# Designing a nanobody against FK506-binding protein

The target was FK506-binding protein: MGGLIIEDLQEGFGKEAVKGKEITVHYTGWLENGTKFDSSLDRRQPLTITLGVGQVIKGWDEGFGGMKEGGKRKLTIPSEMGYGAHGAGGVIPPHATLIFEVELLKVYE

The starting nanobody, numbered sequentially along its chain: QVQLQESGGGLVQPGGSLRLSCAASGSTFNINSMGWYRQPPGKQREWVATIYYGGSTKYADSVKGRFAISRDNAKNTVYLQMNDLKPEDTAVYYCNAFTILGESWGQGTQVTVSS

A model of the two together, with the target as the first chain:
């Protein structure tokens, strides 16, 4: 039901996130009903990933593209770009639409 | 990558108890929650219990009051204490860890409740 929705909340000014580069982010994720299911901020540990290689859900691999350091986005991710019909870990129900707020902290060379 | 290893399964009589362990290794810093699922013979895998990063717990209705999930953070190990076991608790029990990068699953440990 619809595709990935990307809303820029704050423009960044630093290096641009492109496929194949490592990036460090903070994120908070909610279900559509407003339930927070995960946050790197709660753990005080940013997450470092390689973008665009399937290390994360498809909605992230596509949703961070073009983002610059210091930027913030809201991502609304349909289940087919998230955890699908099976959900995940007793945390994400089947067929869930996910809402993320993400902040790009660093792009590595 | 998170690797999970279950242990503690076995054969037990109805009314008995078992304690399952699940040791996590690898990139464990991003684990949001760990939990237990079970697959009874001929049935689909079903959720049993979850413990979250902050320590809160949730249980399936069928096990509330009988099972207790707990965590030893120093050992990256989660336990499932199973009391008052019933024949319907017979299943392969799987440990699960959830991170934003995806789920990890153990290989399973068999629990058989039989006279």

All structures and binding outcomes here were computed, and none was tested experimentally.

## CDR1 and CDR2

The first candidate was p.Tyr52Leu in CDR2, where the tyrosine rested against target Val91. With this substitution, the binder likely ranked above the starting design, and it became the parent. Leucine only grazed Val91, and two interactions elsewhere disappeared, so the contacts did not explain the gain.

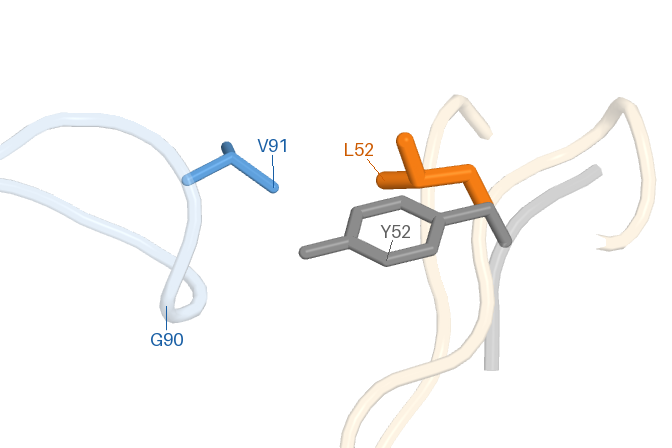
The p.Tyr52Leu site near target Gly90 and Val91, with the old side chain gray, the new one orange and target residues blue. The close-ups each come from a single predicted structure, whose polar contacts are dashed; only those that persist from model to model count as bonds in the text.

Next came p.Asn32Glu in CDR1. The asparagine touched target Asp38 and hydrogen-bonded to the backbone of Phe37. Basically, the substitution pushed predicted binding upward, and it was kept. Glutamate formed a salt bridge with target Arg43, which probably outweighed having another negative charge, Asp38, close by.

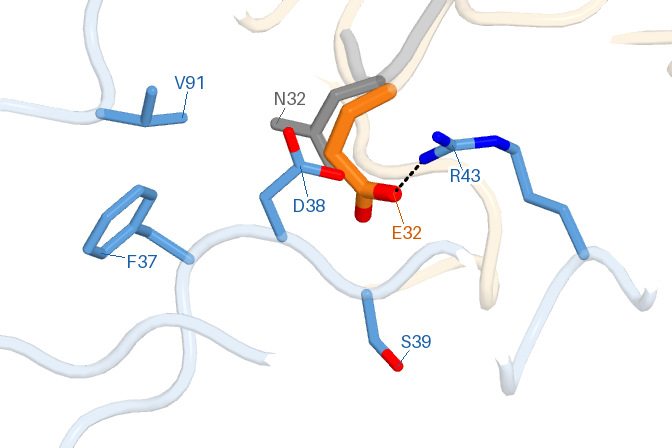
Position 32 in p.Asn32Glu, with target Phe37, Asp38 and Arg43.

In p.Gly54Glu/p.Lys58His, both in CDR2, the glycine had no stable contact and the lysine just brushed target Gly90. Modeling placed the pair above the parent, and both were carried forward. His58 met target Val91, while the binder's Trp47 and Thr50 settled against Gly90 and Val91. Glu54 sat near the like-charged target Asp42. Closer packing along the Val91 loop may have helped, but neither substitution was tested alone.

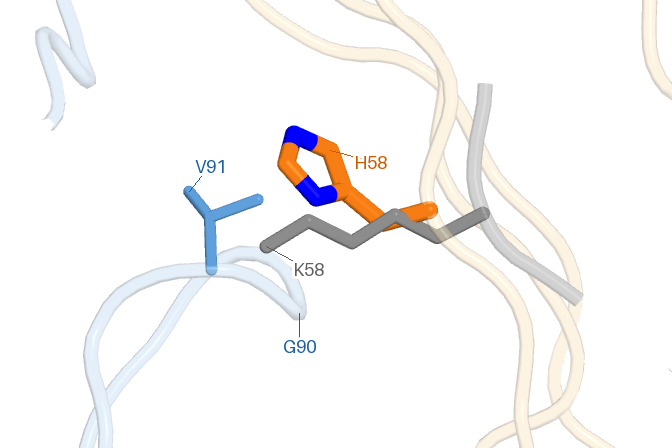
The p.Lys58His substitution beside target Gly90 and Val91.

Then came p.Ser33Ala/p.Tyr53Phe. Ser33, in CDR1, hydrogen-bonded to the backbone of target Gly89, and Tyr53, in CDR2, lay against Asp42 and Arg43. I'd call this pair neutral for predicted binding, so the parent stayed. Alanine lost the bond, while phenylalanine kept both contacts, suggesting that neither hydroxyl was essential.

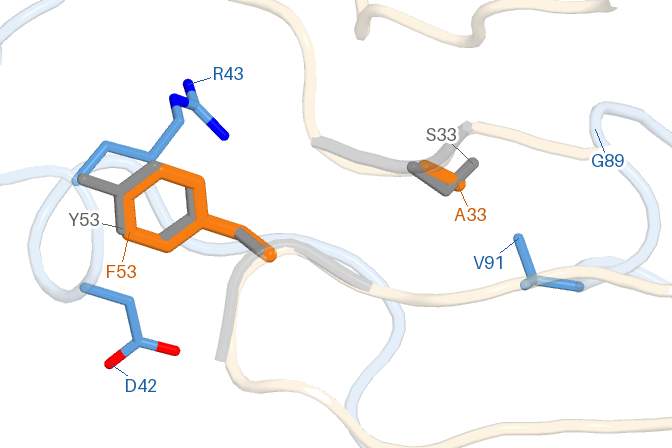
The p.Ser33Ala/p.Tyr53Phe sites with target Asp42, Arg43 and Gly89.

In CDR1, p.Asn30Trp replaced a residue that lightly touched target Arg43, Pro46 and Leu47. With tryptophan introduced, predicted affinity fell, and the candidate was dropped. The ring spread over target Gln45, Pro46 and Leu47, so added contact did not bring a better result, for reasons that remained unclear.

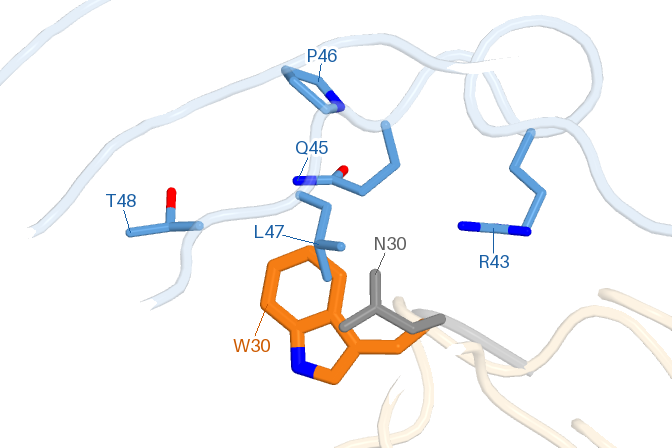
The p.Asn30Trp substitution near target Gln45, Pro46 and Leu47.

## CDR3

At p.Phe98Tyr, the original ring lay against target Tyr83, Ala88 and Gly89. Compared with the parent, this substitution produced tighter predicted binding, and it was adopted. Tyrosine kept those contacts, reached target Asp38 and Ile92, and hydrogen-bonded to Tyr83. The site apparently suited an aromatic ring with a polar tip.

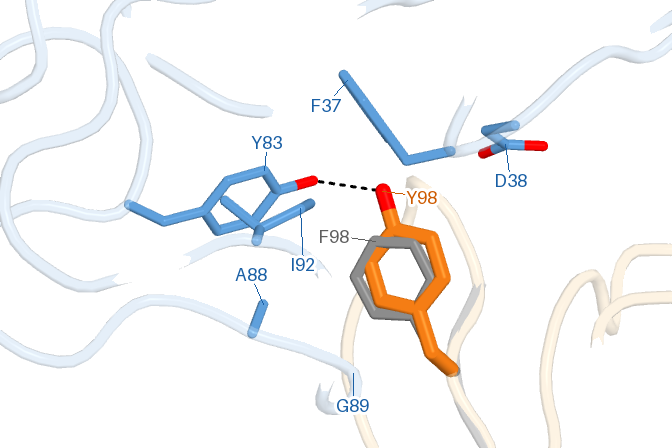
The p.Phe98Tyr substitution among target Asp38, Tyr83, Ala88 and Ile92.

Nearby, p.Leu101Gln changed a residue that touched target Leu47 and Gln55. With glutamine, the binder likely ranked alongside the parent, which was retained. The new side chain leaned on target Ile49 instead, and the binder's Ser33 lost its bond to Gly89. Position 101 seemed able to trade one contact for another.

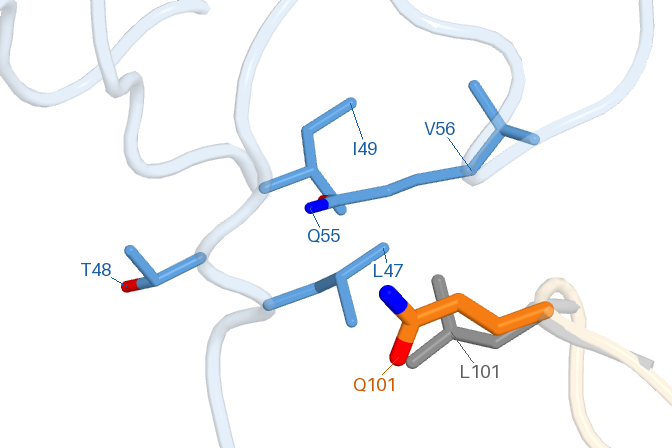
The p.Leu101Gln site with target Leu47, Ile49 and Gln55.

## Across the three loops

Back in CDR2, p.Leu52Tyr/p.Tyr53His altered a leucine that by now touched target Phe37 and a tyrosine that lay against Asp42 and Arg43. Basically, the pair pushed predicted binding far downward, and it was discarded. No reliable bound arrangement emerged, so there were no contacts to interpret. The starting design had accommodated Tyr52, which cast some suspicion on histidine without isolating it.

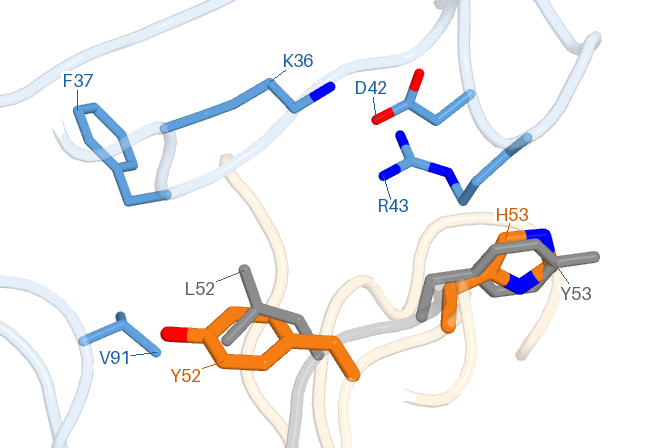
The p.Leu52Tyr/p.Tyr53His sites with target Phe37, Asp42 and Arg43.

The candidate p.Asn30Pro/p.Tyr98Phe paired CDR1 with CDR3. Asn30 skimmed target Arg43, Gln45 and Leu47, while Tyr98 touched Asp38, Tyr83, Ala88, Gly89 and Ile92 and hydrogen-bonded to Tyr83. Modeling placed it far below the parent, which stayed. Pro30 contacted Arg43, and Phe98 kept most of the packing but lost the bond. Removing that hydroxyl undid an earlier gain, and proline may also have strained CDR1.

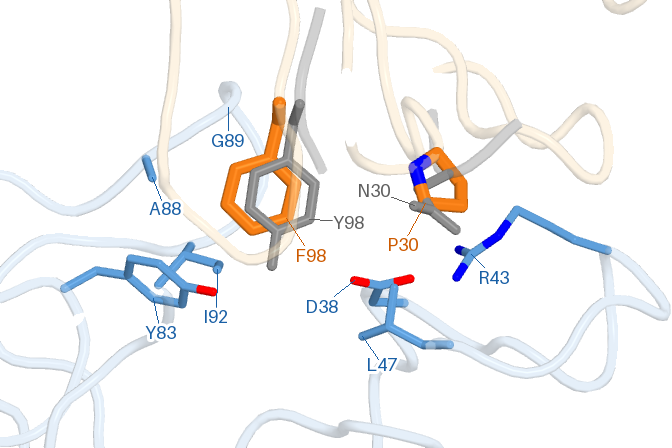
The p.Asn30Pro/p.Tyr98Phe sites with target Arg43, Tyr83 and Ile92.

In CDR2, p.Thr50Leu replaced a threonine that touched target Val91 and hydrogen-bonded to the backbone of Gly89. I'd call it a loser for predicted binding, and it was not kept. Leucine contacted Gly90 and Val91 but lost the bond, and the binder's Ser33, Trp47 and His58 lost their holds on the same loop. A larger, nonpolar side chain probably crowded this spot.

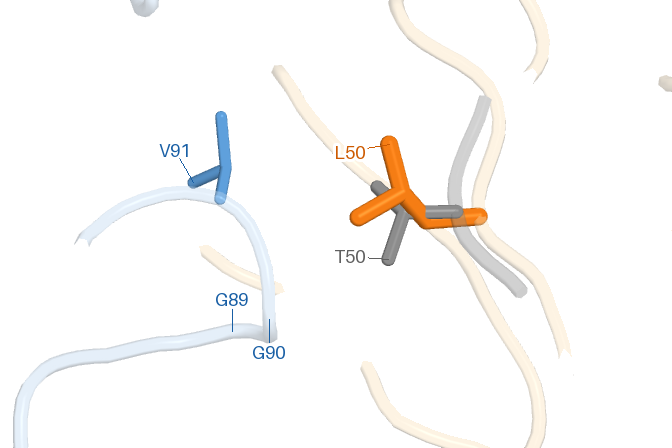
The p.Thr50Leu substitution beside target Gly89, Gly90 and Val91.

Next was p.Leu52Lys/p.Glu103Asn. Leu52 touched target Phe37, while Glu103, in CDR3, touched Ala88 and hydrogen-bonded to the backbone of Gly89. With the pair introduced, predicted affinity fell sharply, and the parent remained. Lys52 bonded to the backbone of target Lys36 and met Val91, but Asn103 scarcely reached the target. Losing either the Phe37 contact or the Gly89 bond could have been responsible.

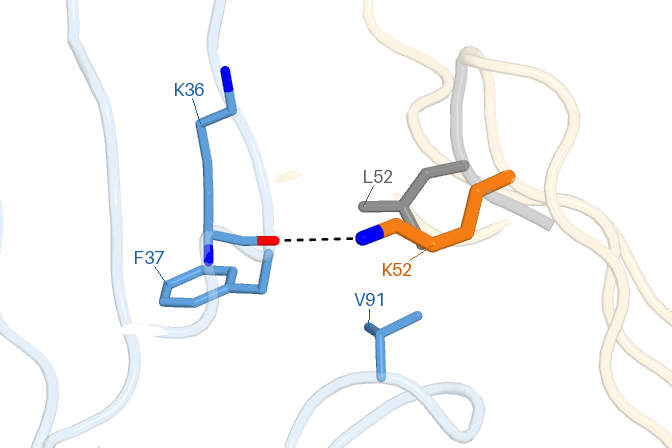
The p.Leu52Lys substitution near target Lys36, Phe37 and Val91.

The pair p.Ser33Ala/p.Leu101Met revisited the serine bonded to target Gly89 and the leucine against Leu47 and Gln55. Compared with the parent, it produced equivalent predicted binding and was not adopted. Alanine only brushed Gly89, and methionine shifted to target Ile49, much as glutamine had. Both positions again appeared tolerant.

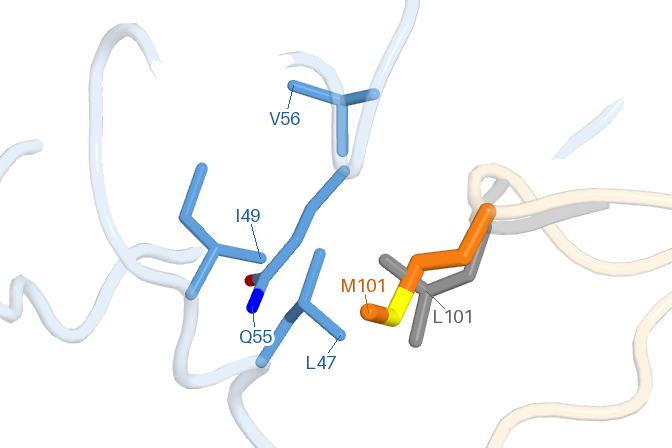
The p.Leu101Met site with target Leu47, Ile49 and Gln55.

With p.Tyr53Arg, CDR2 gave up the ring that lay against target Asp42 and Arg43. This binder likely ranked far below the parent and was set aside. Arginine touched only Arg43 and formed no salt bridge with Asp42. Since phenylalanine had been tolerated, I inferred that the site preferred an uncharged six-membered ring to a positive charge beside Arg43.

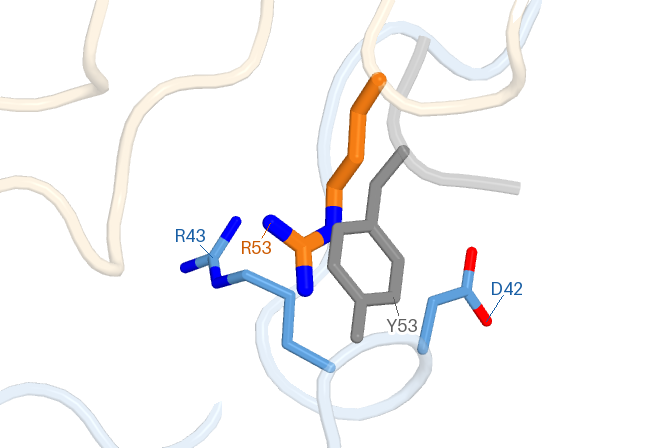
The p.Tyr53Arg substitution facing target Asp42 and Arg43.

Then p.Ser33Gly/p.Leu101Glu again changed the residues that met target Gly89, Leu47 and Gln55. Basically, it moved predicted binding nowhere, and the parent stayed. Glycine made no lasting contact, while glutamate hydrogen-bonded to Gln55. The binder's Tyr98 lost its bond to target Tyr83, but framework Tyr37 and Trp47 gained bonds to the Gly89 backbone, perhaps compensating.

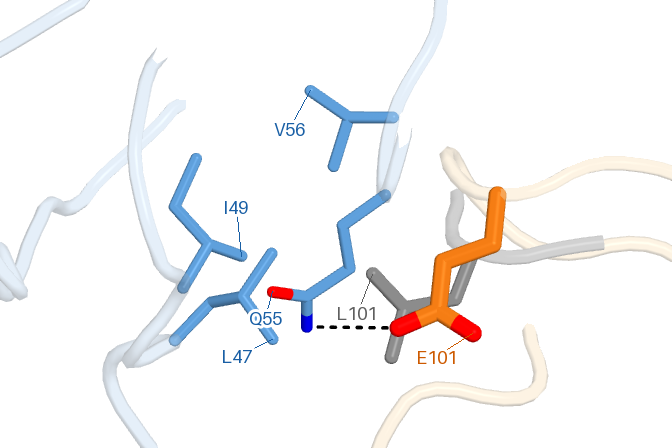
The p.Leu101Glu site with target Leu47, Ile49 and Gln55.

## The charged patch and the aromatic pocket

The reversion p.Glu32Asn removed a CDR1 glutamate that sat near target Asp38 and Asp42, bonded to the Ser39 backbone and formed a salt bridge with Arg43. Modeling placed it far below the parent, so glutamate stayed. Asparagine regained its bond to the Phe37 backbone and made only an ordinary hydrogen bond to Arg43. Together with the forward substitution, this pointed to the value of the salt bridge.

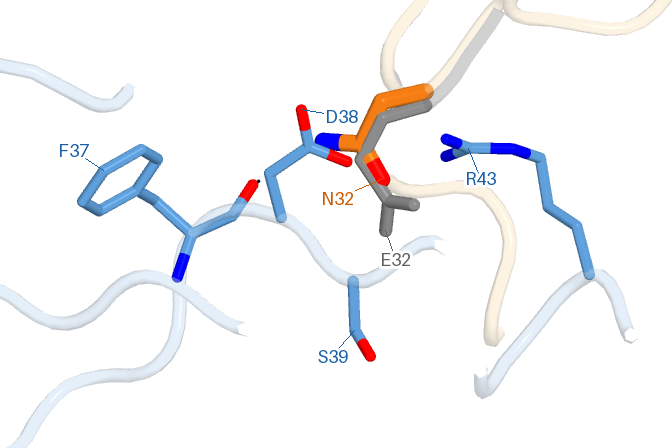
Position 32 in p.Glu32Asn, with target Phe37, Ser39 and Arg43.

In p.Ser33Thr/p.Ile100Val, the serine bonded to target Gly89, and the CDR3 isoleucine nestled among Tyr27, Leu47, Trp60 and Phe100. I'd call the pair a heavy loser for predicted binding, and it was dropped. Threonine preserved the bond, but valine no longer reached target Leu47 or Phe100. An underfilled hydrophobic pocket was the likelier cause, although threonine's extra bulk could not be excluded.

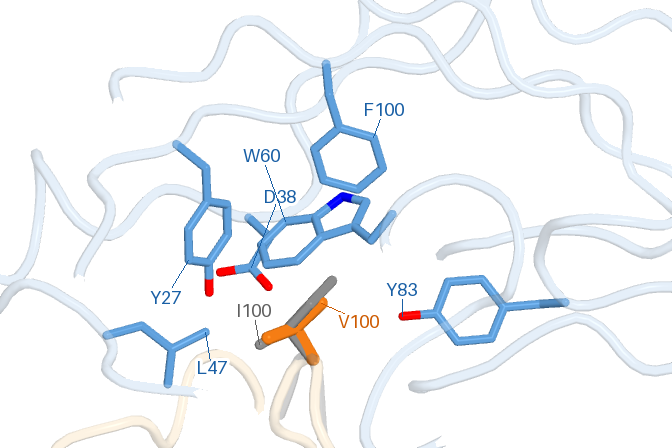
The p.Ile100Val substitution among target Tyr27, Leu47, Trp60 and Phe100.

In p.Glu54Arg/p.Tyr98Thr, the CDR2 glutamate sat near target Asp42, while the CDR3 tyrosine bonded to Tyr83 and spanned Asp38, Ala88, Gly89 and Ile92. With the pair introduced, predicted affinity fell steeply, and the parent was retained. Arg54 formed a salt bridge with Asp42, but Thr98 did little more than graze Gly89. Losing the ring probably dominated, leaving the merit of arginine unresolved.

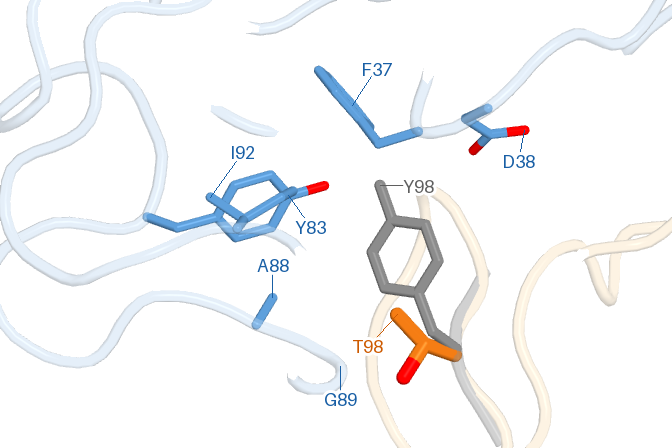
The p.Tyr98Thr site with target Tyr83, Ala88, Gly89 and Ile92.

## The whole interface

The best design carried p.Asn32Glu/p.Tyr52Leu/p.Gly54Glu/p.Lys58His/p.Phe98Tyr. It was predicted to bind far better than the starting nanobody, with a confidently modeled interface.

Its sequence was: QVQLQESGGGLVQPGGSLRLSCAASGSTFNIESMGWYRQPPGKQREWVATILYEGSTHYADSVKGRFAISRDNAKNTVYLQMNDLKPEDTAVYYCNAYTILGESWGQGTQVTVSS

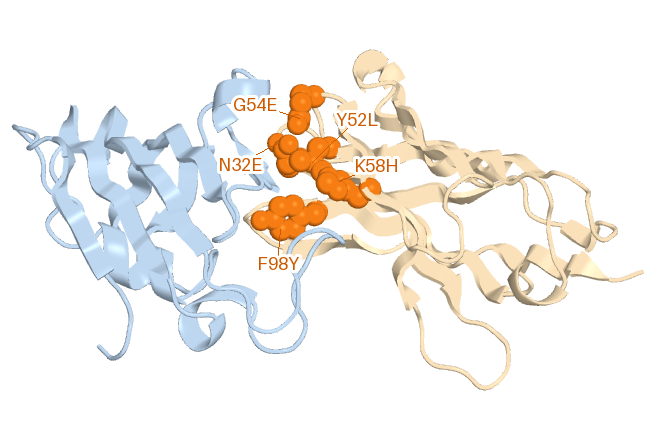
The final complex, with the target pale blue, the binder pale orange and side chains that differ from the start as orange spheres.

The predictions favored a glutamate at binder position 32 to pair with target Arg43, and tyrosine or phenylalanine at 53 to lie against Asp42 and Arg43. In CDR3, they favored tyrosine at 98 beside target Tyr83 and, with less certainty, isoleucine at 100 to fill the pocket of Tyr27, Trp60 and Phe100. Along the target's Ala88 to Val91 loop, they favored a small hydrogen-bonding threonine at binder position 50. Leucine was preferred at 52, while Glu54, His58 and Glu103 had support only from paired substitutions.

Binder position 101 accepted varied chemistry, and 33 tolerated alanine or glycine. The predictions argued against tryptophan at 30, leucine at 50, arginine at 53, giving up the charge at 32 and, more tentatively, shrinking the side chains at 98 and 100.